The starting design was a 66-residue minibinder set against a PaaI family thioesterase.

Target sequence: MTITEVMNSEETLARWQTEEAAVRARLQTVPGVASPAQVEGRSGLQIFEAILAGELPLPPMVVTLGCVPVRIEPGRAVFQGRPGSRYYNPMGTVHGGWFATMLDTAMGCAVHSTLPPGKT

Starting binder sequence: MRIDQIEIPKDVREALYDFYLNIKQLSADDDDEEIEELLEKAAENAKSARIIEDDDGEIYFRVVIA

The predicted pose of the binder on its target:
């Protein structure tokens, strides 16, 4: 049996849950937007690193979506969400808008993680 | 427990990219060519995402842009 054959859905989910728990333990609990003074002189990556370290608040839209940034690196963003019934369309499935906003958030973060100060 | 990898349709990715640029109307001027290239790359790298539904029916959705 190879490592790939051992990495089933249960093992993958456990890893995802562990990674999310670690991030949530560091994130600020009160959502907010970094002030201009907190942003000044910071690259996009430095801002995201500060958010992940709990030095800056988690943006309100991210909190509203019920998702978290698991990892942000130059040009790379990993986001995870657990969309429950509060995000359902009238047919009782997760609204397509939730997925679209998650993708928009992740793509924006990946781009901004490469931007110098003043361009974020 | 089941795992799905969802193909994100190209037109959805392009629409999200266009929407992002319109919202980011404040992006730098023509020196934005590098930023536009980065955004196109990010949109292409969002081709798929993964869903895991646990035994209780809770859905975990993870997206990786790289």
């Amino acid at each position: 049996m190879t490592i790939t054959e051992v990495m089933n859905s249960e093992e993958t989910l456990a890893r995802w849950q562990t990674e999310e728990a670690a991030v949530r333990a560091r994130l600020q609990t009160v959502p907010g937007v970094a002030s201009p003074a907190q942003v000044e002189g910071r690259s996009g990556l430095q801002i995201f690193e500060a958010i992940l370290a709990g030095e800056l608040p988690l943006p309100p839209m991210v909190v509203t979506l019920g998702c978290v940034p698991v990892r942000i690196e130059p040009g790379r963003a990993v986001f995870q969400g657990r969309p429950g019934s509060r995000y359902y369309n009238p047919m009782g499935t997760v609204h397509g808008g939730w997925f679209a906003t998650m993708l928009d958030t992740a793509m924006g973060c990946a781009v901004h993680s490469t931007l110098p100060p003043g361009k974020t | 427990m089941r795992i799905d990898q969802i193909e994100i349709p190209k037109d959805v990715r392009e629409a999200l990219y266009d929407f992002y640029l319109n919202i980011k109307q404040l992006s730098a001027d023509d020196d934005d060519e590098e930023i536009e290239e980065l955004l196109e790359k990010a949109a292409e790298n969002a081709k798929s995402a993964r869903i895991i539904e646990d035994d209780d029916g809770e859905i975990y959705f993870r997206v990786v842009i790289a």

Nothing was measured at the bench: every structure and outcome described here was computed.

The binder's third strand ran along the edge of a target sheet, with F61, V63 and I65 making backbone hydrogen bonds to target G81, F79 and A77. Their side chains lay against the target helix spanning W98 to H112. On the strand's other face, binder Y60 and R62 rested on target W16, as did R50 and I52 from the binder's second strand. Binder R62 and E58 formed salt bridges with target E19 and R82, respectively.

Each candidate was built on, and compared with, the best design so far, called the reference. All substitutions were in the binder.

## Candidate 1

With L39V, I52V, I65V and A66N, predicted affinity stayed about level, and the starting design remained the reference. V39 and V65 kept the partners of the larger residues they replaced. V52 lost target T12, while N66 added a hydrogen bond to target R76, so small gains and losses may have cancelled.

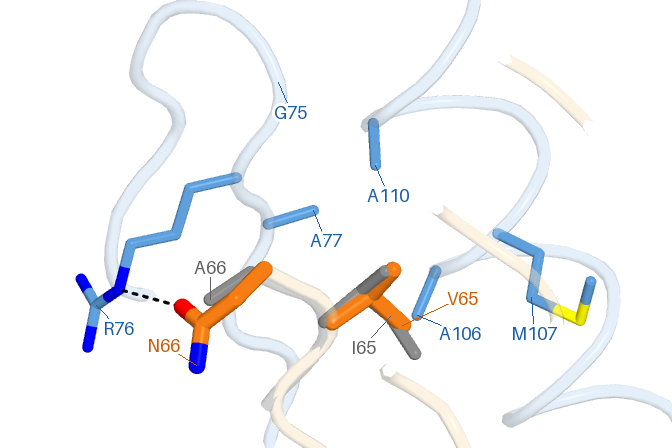
I65V and A66N near target R76, A77, A106 and A110, with old side chains gray, new ones orange and target residues blue. In every panel, a dashed line is a polar contact in that particular model; the text counts only contacts that most of the models share.

## Candidate 2

L38F and I52M made little difference to predicted affinity and were not kept. In the second helix, F38 reached target M107, where leucine had only grazed target V111 and T114. M52 retained target T12, L13 and W16 and added S9. The extra packing brought no evident benefit.

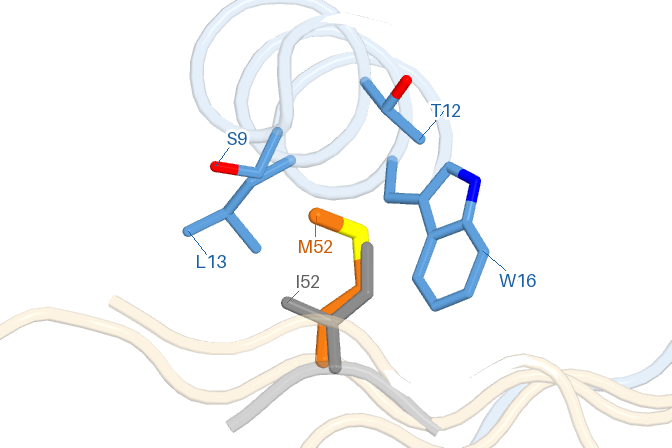
I52M beside target S9, T12, L13 and W16.

## Candidate 3

I59L and F61V raised predicted affinity, and this candidate became the reference. L59 sat on target P83 as isoleucine had. V61 preserved the backbone bond to target G81 and the contacts with target W98, F99 and M102, and also reached P83. Binder V63 gained target M102. A compact, strand-favoring valine may have let the strand settle closer, though neither substitution was tested alone.

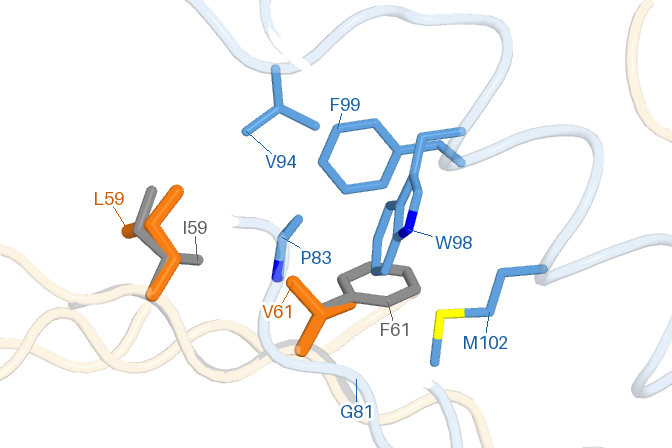
F61V and I59L with target G81, P83, W98, F99 and M102.

## Candidate 4

After I3L and I52V, predicted affinity fell. In the reference, I3 had touched target S9, and I52 had covered T12, L13 and W16 on the same target helix. The candidate could not be placed reliably, leaving its contacts unknown. Since I52V had been tolerated in candidate 1, I3L or the changed background may have mattered.

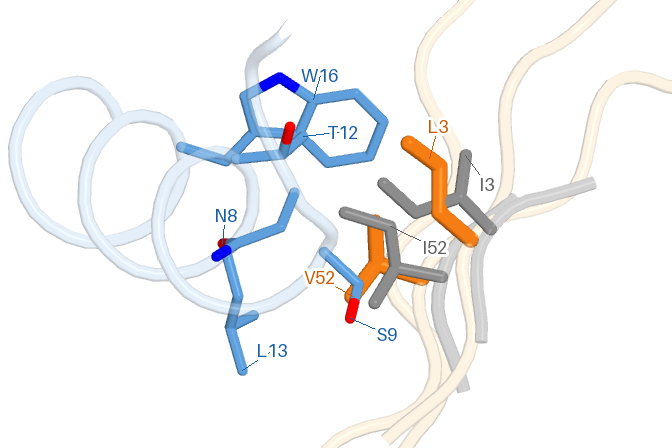
I52V and I3L near target S9, T12, L13 and W16.

## Candidate 5

Y60K and V61M lowered predicted affinity, and no dependable binding geometry emerged. Y60 had lain among target L13, W16 and R82 and hydrogen-bonded to Q17, while V61 had faced target W98 and F99. Two long, flexible side chains may have anchored the third strand less well than the ring and the valine.

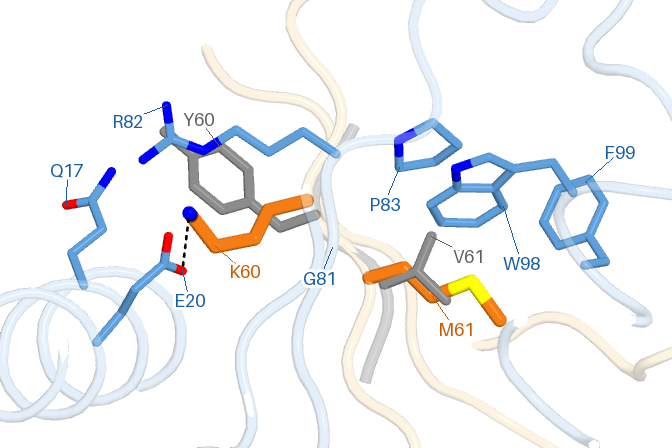
V61M and Y60K with target Q17, R82, W98 and F99.

## Candidate 6

This candidate carried R50N, I51L, I52A and Y60P, and its predicted affinity fell sharply. Its placement was uncertain. R50, I52 and Y60 had all surrounded target W16, and I51 had touched target F99. Besides probably stripping much of that cover, the set put a proline, which lacks a backbone NH and distorts strands, next to the paired segment.

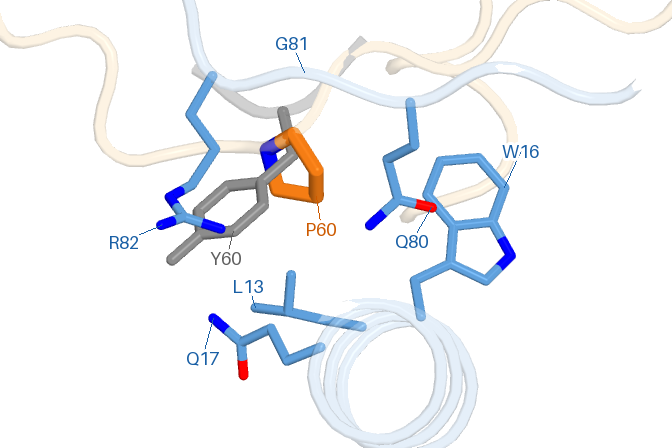
Y60P among target L13, W16, Q17 and R82.

## Candidate 7

A42I and E58S brought a fall in predicted affinity, with no trustworthy model of the complex. Serine could not replace the salt bridge from E58 to target R82, and isoleucine may have crowded the spot where A42 met target M107. Either could have accounted for the loss.

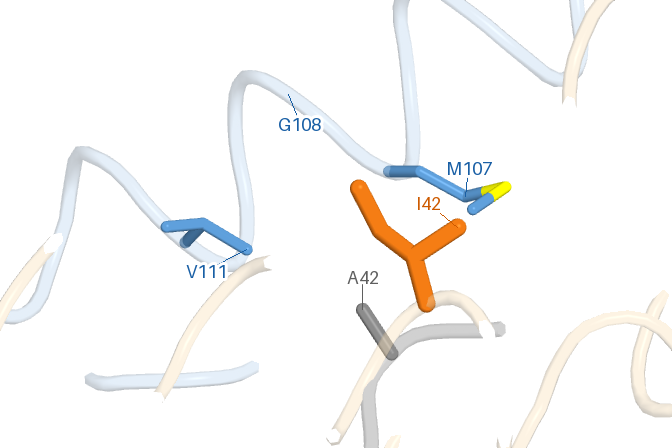
A42I near target M107, G108 and V111, with the candidate laid onto the earlier design's pose.

## Candidate 8

With Y20I, K47V, Y60H and I65V, predicted affinity rose sharply, and all four passed into the reference. In the first helix, I20 touched target D104, M107 and G108, where tyrosine had met only G108. V47 also packed against target M107, replacing a lysine with no steady partner. H60 lost target Q17 but kept a ring on L13, W16 and R82, and V65 held its contacts.

Elsewhere, binder D30 gained a salt bridge to target K119, and binder M1 and N45 gained hydrogen bonds, although some packing was lost. Better nonpolar cover around target M107 was a plausible contributor, but no substitution was isolated.

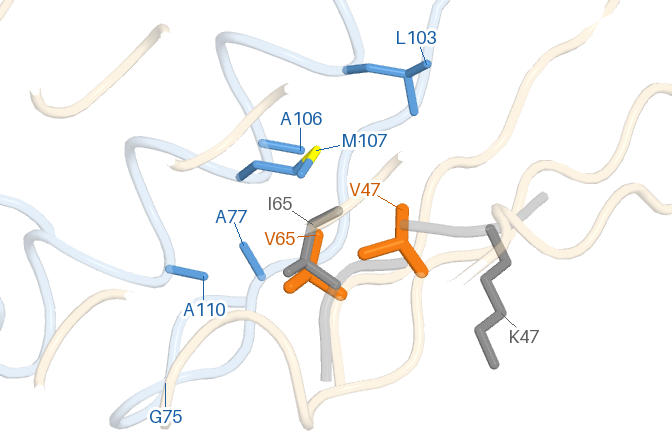
I65V and K47V with target A77, L103, A106, M107 and A110.

## Candidate 9

M1N, N45H, R50Y and V61S reduced predicted affinity. H45 and Y50 kept their predecessors' contacts with target G75 and W16. N1, however, only brushed target S9, where methionine had covered S9, E10 and L13. S61 kept its backbone bond but lost target P83 and F99, suggesting that strand pairing needed nonpolar packing alongside it.

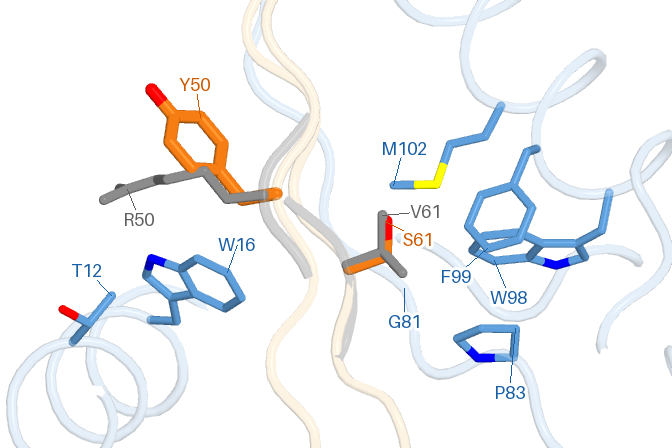
V61S and R50Y with target W16, P83, W98 and F99.

## Candidate 10

I3V, Y17I, V47L and R62H sent predicted affinity down steeply. H62 still touched target W16 and hydrogen-bonded to Q80, but the salt bridge to target E19 was gone, as expected of a shorter, mostly neutral side chain. I17 lost target V111, L47 moved from target M107 to L103, and V3 stayed on target S9. The cost may have been shared.

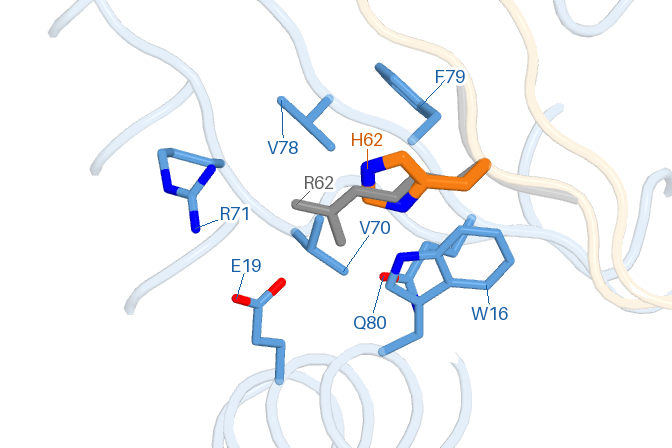
R62H beside target W16, E19, V78 and Q80.

## Candidate 11

For I3L, L38Y, L59N and R62I, the fall in predicted affinity was large, and the binder's position was unresolved. Isoleucine could offer neither of R62's polar links to target E19 and Q80. The other substitutions altered residues that had rested on target S9, V111 and P83, so the arginine was not the only suspect.

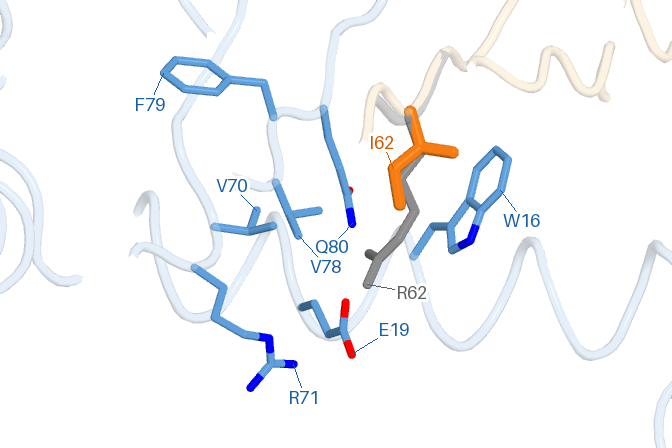
R62I beside target W16, E19, R71 and Q80.

## Candidate 12

L26V, L38A, A42V and V64S left predicted affinity essentially unchanged, and the reference stood. V26 let go of target H112 and L115, while A38 and S64 only skimmed their former partners, target V111 and V78. In possible compensation, V42 settled against target A110 and V111, and binder D32 took over the salt bridge to target K119.

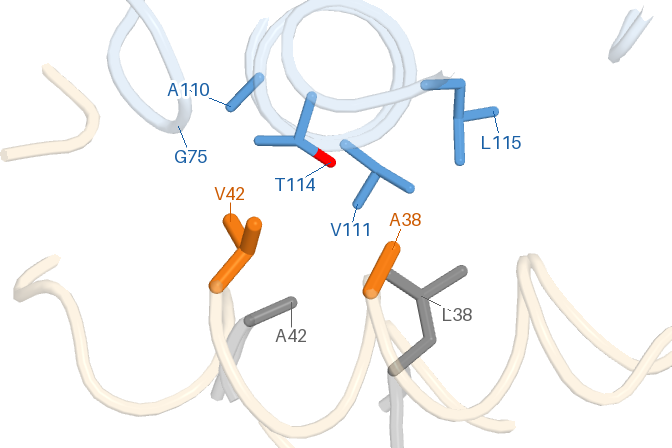
A42V and L38A near target A110, V111, T114 and L115.

## Candidate 13

When L16F was paired with A42V, predicted affinity fell markedly. F16 kept target M107 and added D104, but binder Y17 lost target M107 and V111, and binder I20 lost target D104. V42 made only glancing contact. Because A42V had been tolerated in candidate 12, the bulky ring seemed the likelier cause, perhaps by displacing the first helix.

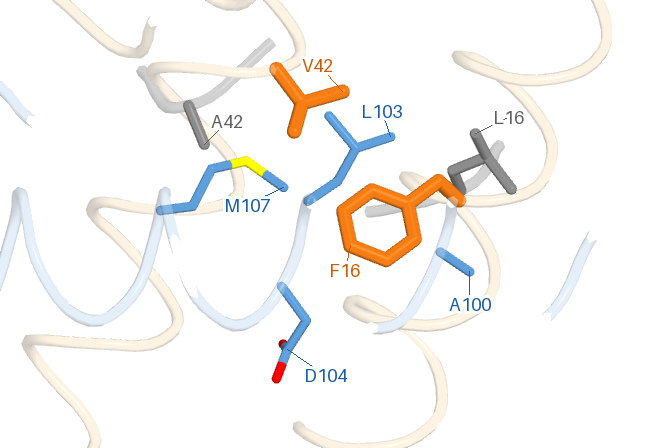
L16F and A42V near target L103, D104 and M107, with the old binder laid onto the new pose.

## Candidate 14

D30E and A66L produced a large fall in predicted affinity. Despite keeping the charge, E30 did not hold the salt bridge to target K119. L66 made fuller contact with target R76 than alanine had, but binder L26 lost target L115 and binder V63 lost target A106. These modest shifts did not fully explain the size of the drop.

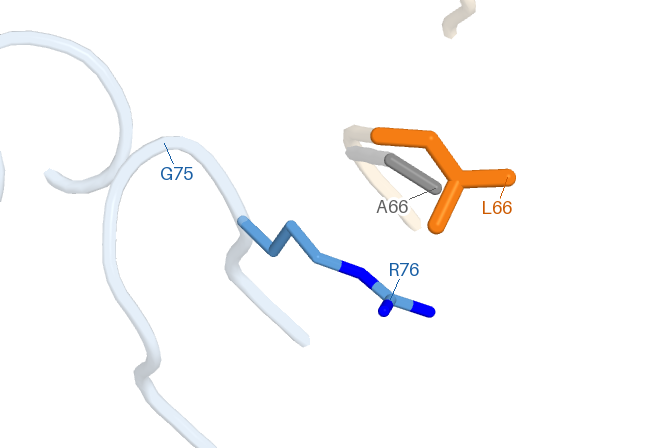
A66L next to target G75 and R76.

## Candidate 15

With R13K, L26Y, D54A and V63M, predicted affinity fell far below the reference. K13, Y26 and A54 had no stable partners, although only L26 had been well engaged before, with target H112 and L115. M63 stayed paired with target F79 but lost A106, and binder I3 and I8 also lost contacts. Methionine may have been too long for this central site.

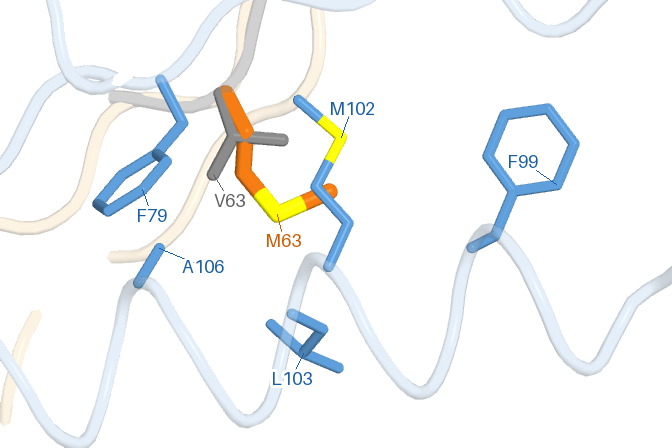
V63M among target F79, M102, L103 and A106.

## Candidate 16

D4F, K24L, D30Y and A66N gave a large rise in predicted affinity, making this the reference. L24 packed against target L115, where lysine had found no lasting contact, and binder L38 joined it as L26 withdrew. Y30 exchanged the salt bridge for packing on target K119 and a hydrogen bond to its backbone, and binder D29 also bonded to that lysine. F4 and N66 had little or no contact, so the gain plausibly came from positions 24 and 30, though this was not isolated.

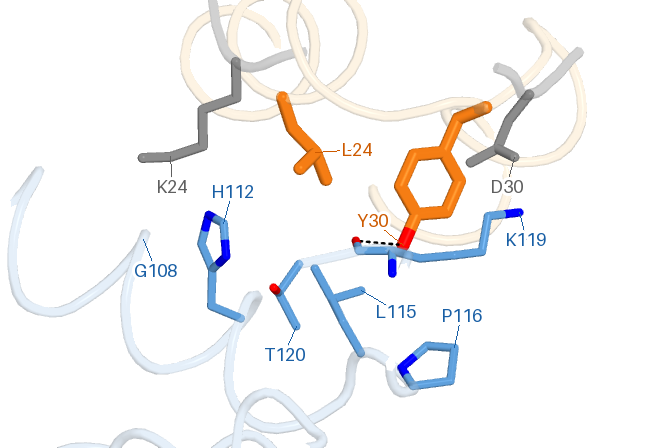
D30Y and K24L with target H112, L115, P116 and K119.

## Candidate 17

M1E, I20A, A28E and V61L cut predicted affinity substantially. E1 gained a hydrogen bond to the backbone of target E10, but brought like charges together and lost target S9 and L13. A20 gave up target M107 and G108, and E28 left target K119. L61 traded target P83 for M102, while binder I51 and L59 each lost a contact. Repulsion and thinner packing probably both contributed.

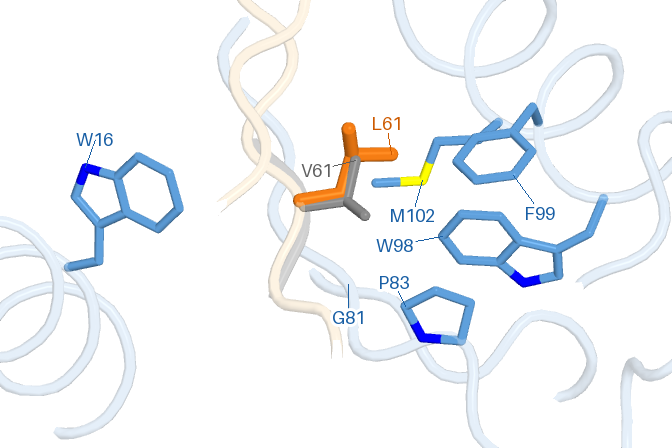
V61L among target P83, W98, F99 and M102.

## Candidate 18

Following A42R, I51T, I52V and V64I, predicted affinity dropped steeply. R42 formed a new salt bridge with target D104, and I64 remained on target V78. In the second strand, though, T51 scarcely reached target F99 and V52 lost target T12. The looser packing, or the cost of fitting arginine into an alanine's place, may have outweighed the added charge pair.

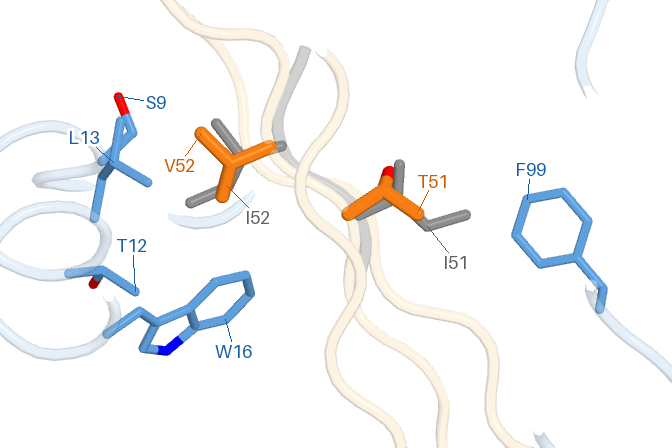
I52V and I51T with target T12, L13, W16 and F99.

## Candidate 19

M1N, H60Q, V65M and N66W lowered predicted affinity by a wide margin. N1 lost target L13, whereas Q60 kept histidine's partners and W66 hardly met target R76. M65 lost both target A106 and the backbone bond to target A77, suggesting that the end of the paired strand had frayed.

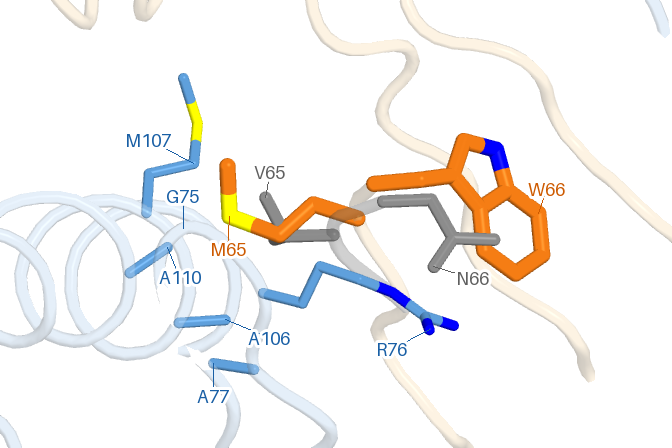
V65M and N66W near target R76, A77, A106 and A110.

## The final design

Candidate 16 was the best overall, with predicted affinity far above the start. It carried I59L and F61V from candidate 3; Y20I, K47V, Y60H and I65V from candidate 8; and its own D4F, K24L, D30Y and A66N.

Final binder sequence: MRIFQIEIPKDVREALYDFILNILQLSADYDDEEIEELLEKAAENAVSARIIEDDDGELHVRVVVN

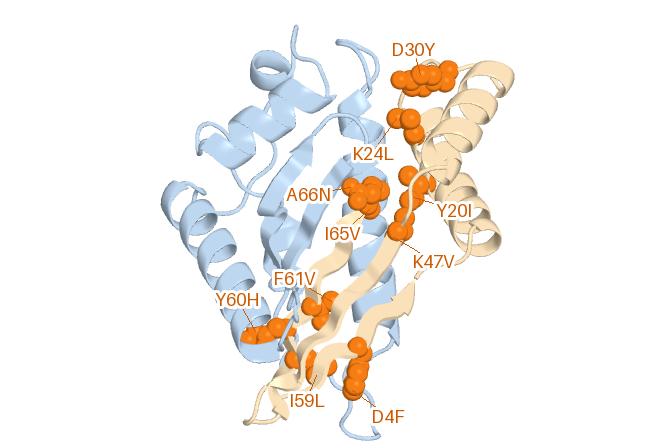
The whole final complex, with the target pale blue, the binder pale orange and side chains that differ from the start as orange spheres.

Because substitutions always came in groups, the preferences at single positions remained inferences. The predictions favored a binder strand paired with target G81, F79 and A77, with compact valines at binder positions 61, 63 and 65. Around target W16, they favored a ring at binder position 60, a sizeable nonpolar residue at 52, and arginine at 62 to reach target E19 and Q80. Binder M1 covered target S9 and L13, and binder I51 and L59 supplied nonpolar contact with target F99 and P83.

The largest predicted gains came with aliphatic side chains at binder positions 20 and 47 against target M107, and with binder L24 and Y30 against target L115 and K119. The predictions disfavored designs with methionine at binder positions 61, 63 or 65, serine or leucine at 61, proline or lysine at 60, a polar or acidic residue at 1, a bulky residue at 16 or 42, or histidine or isoleucine in place of R62.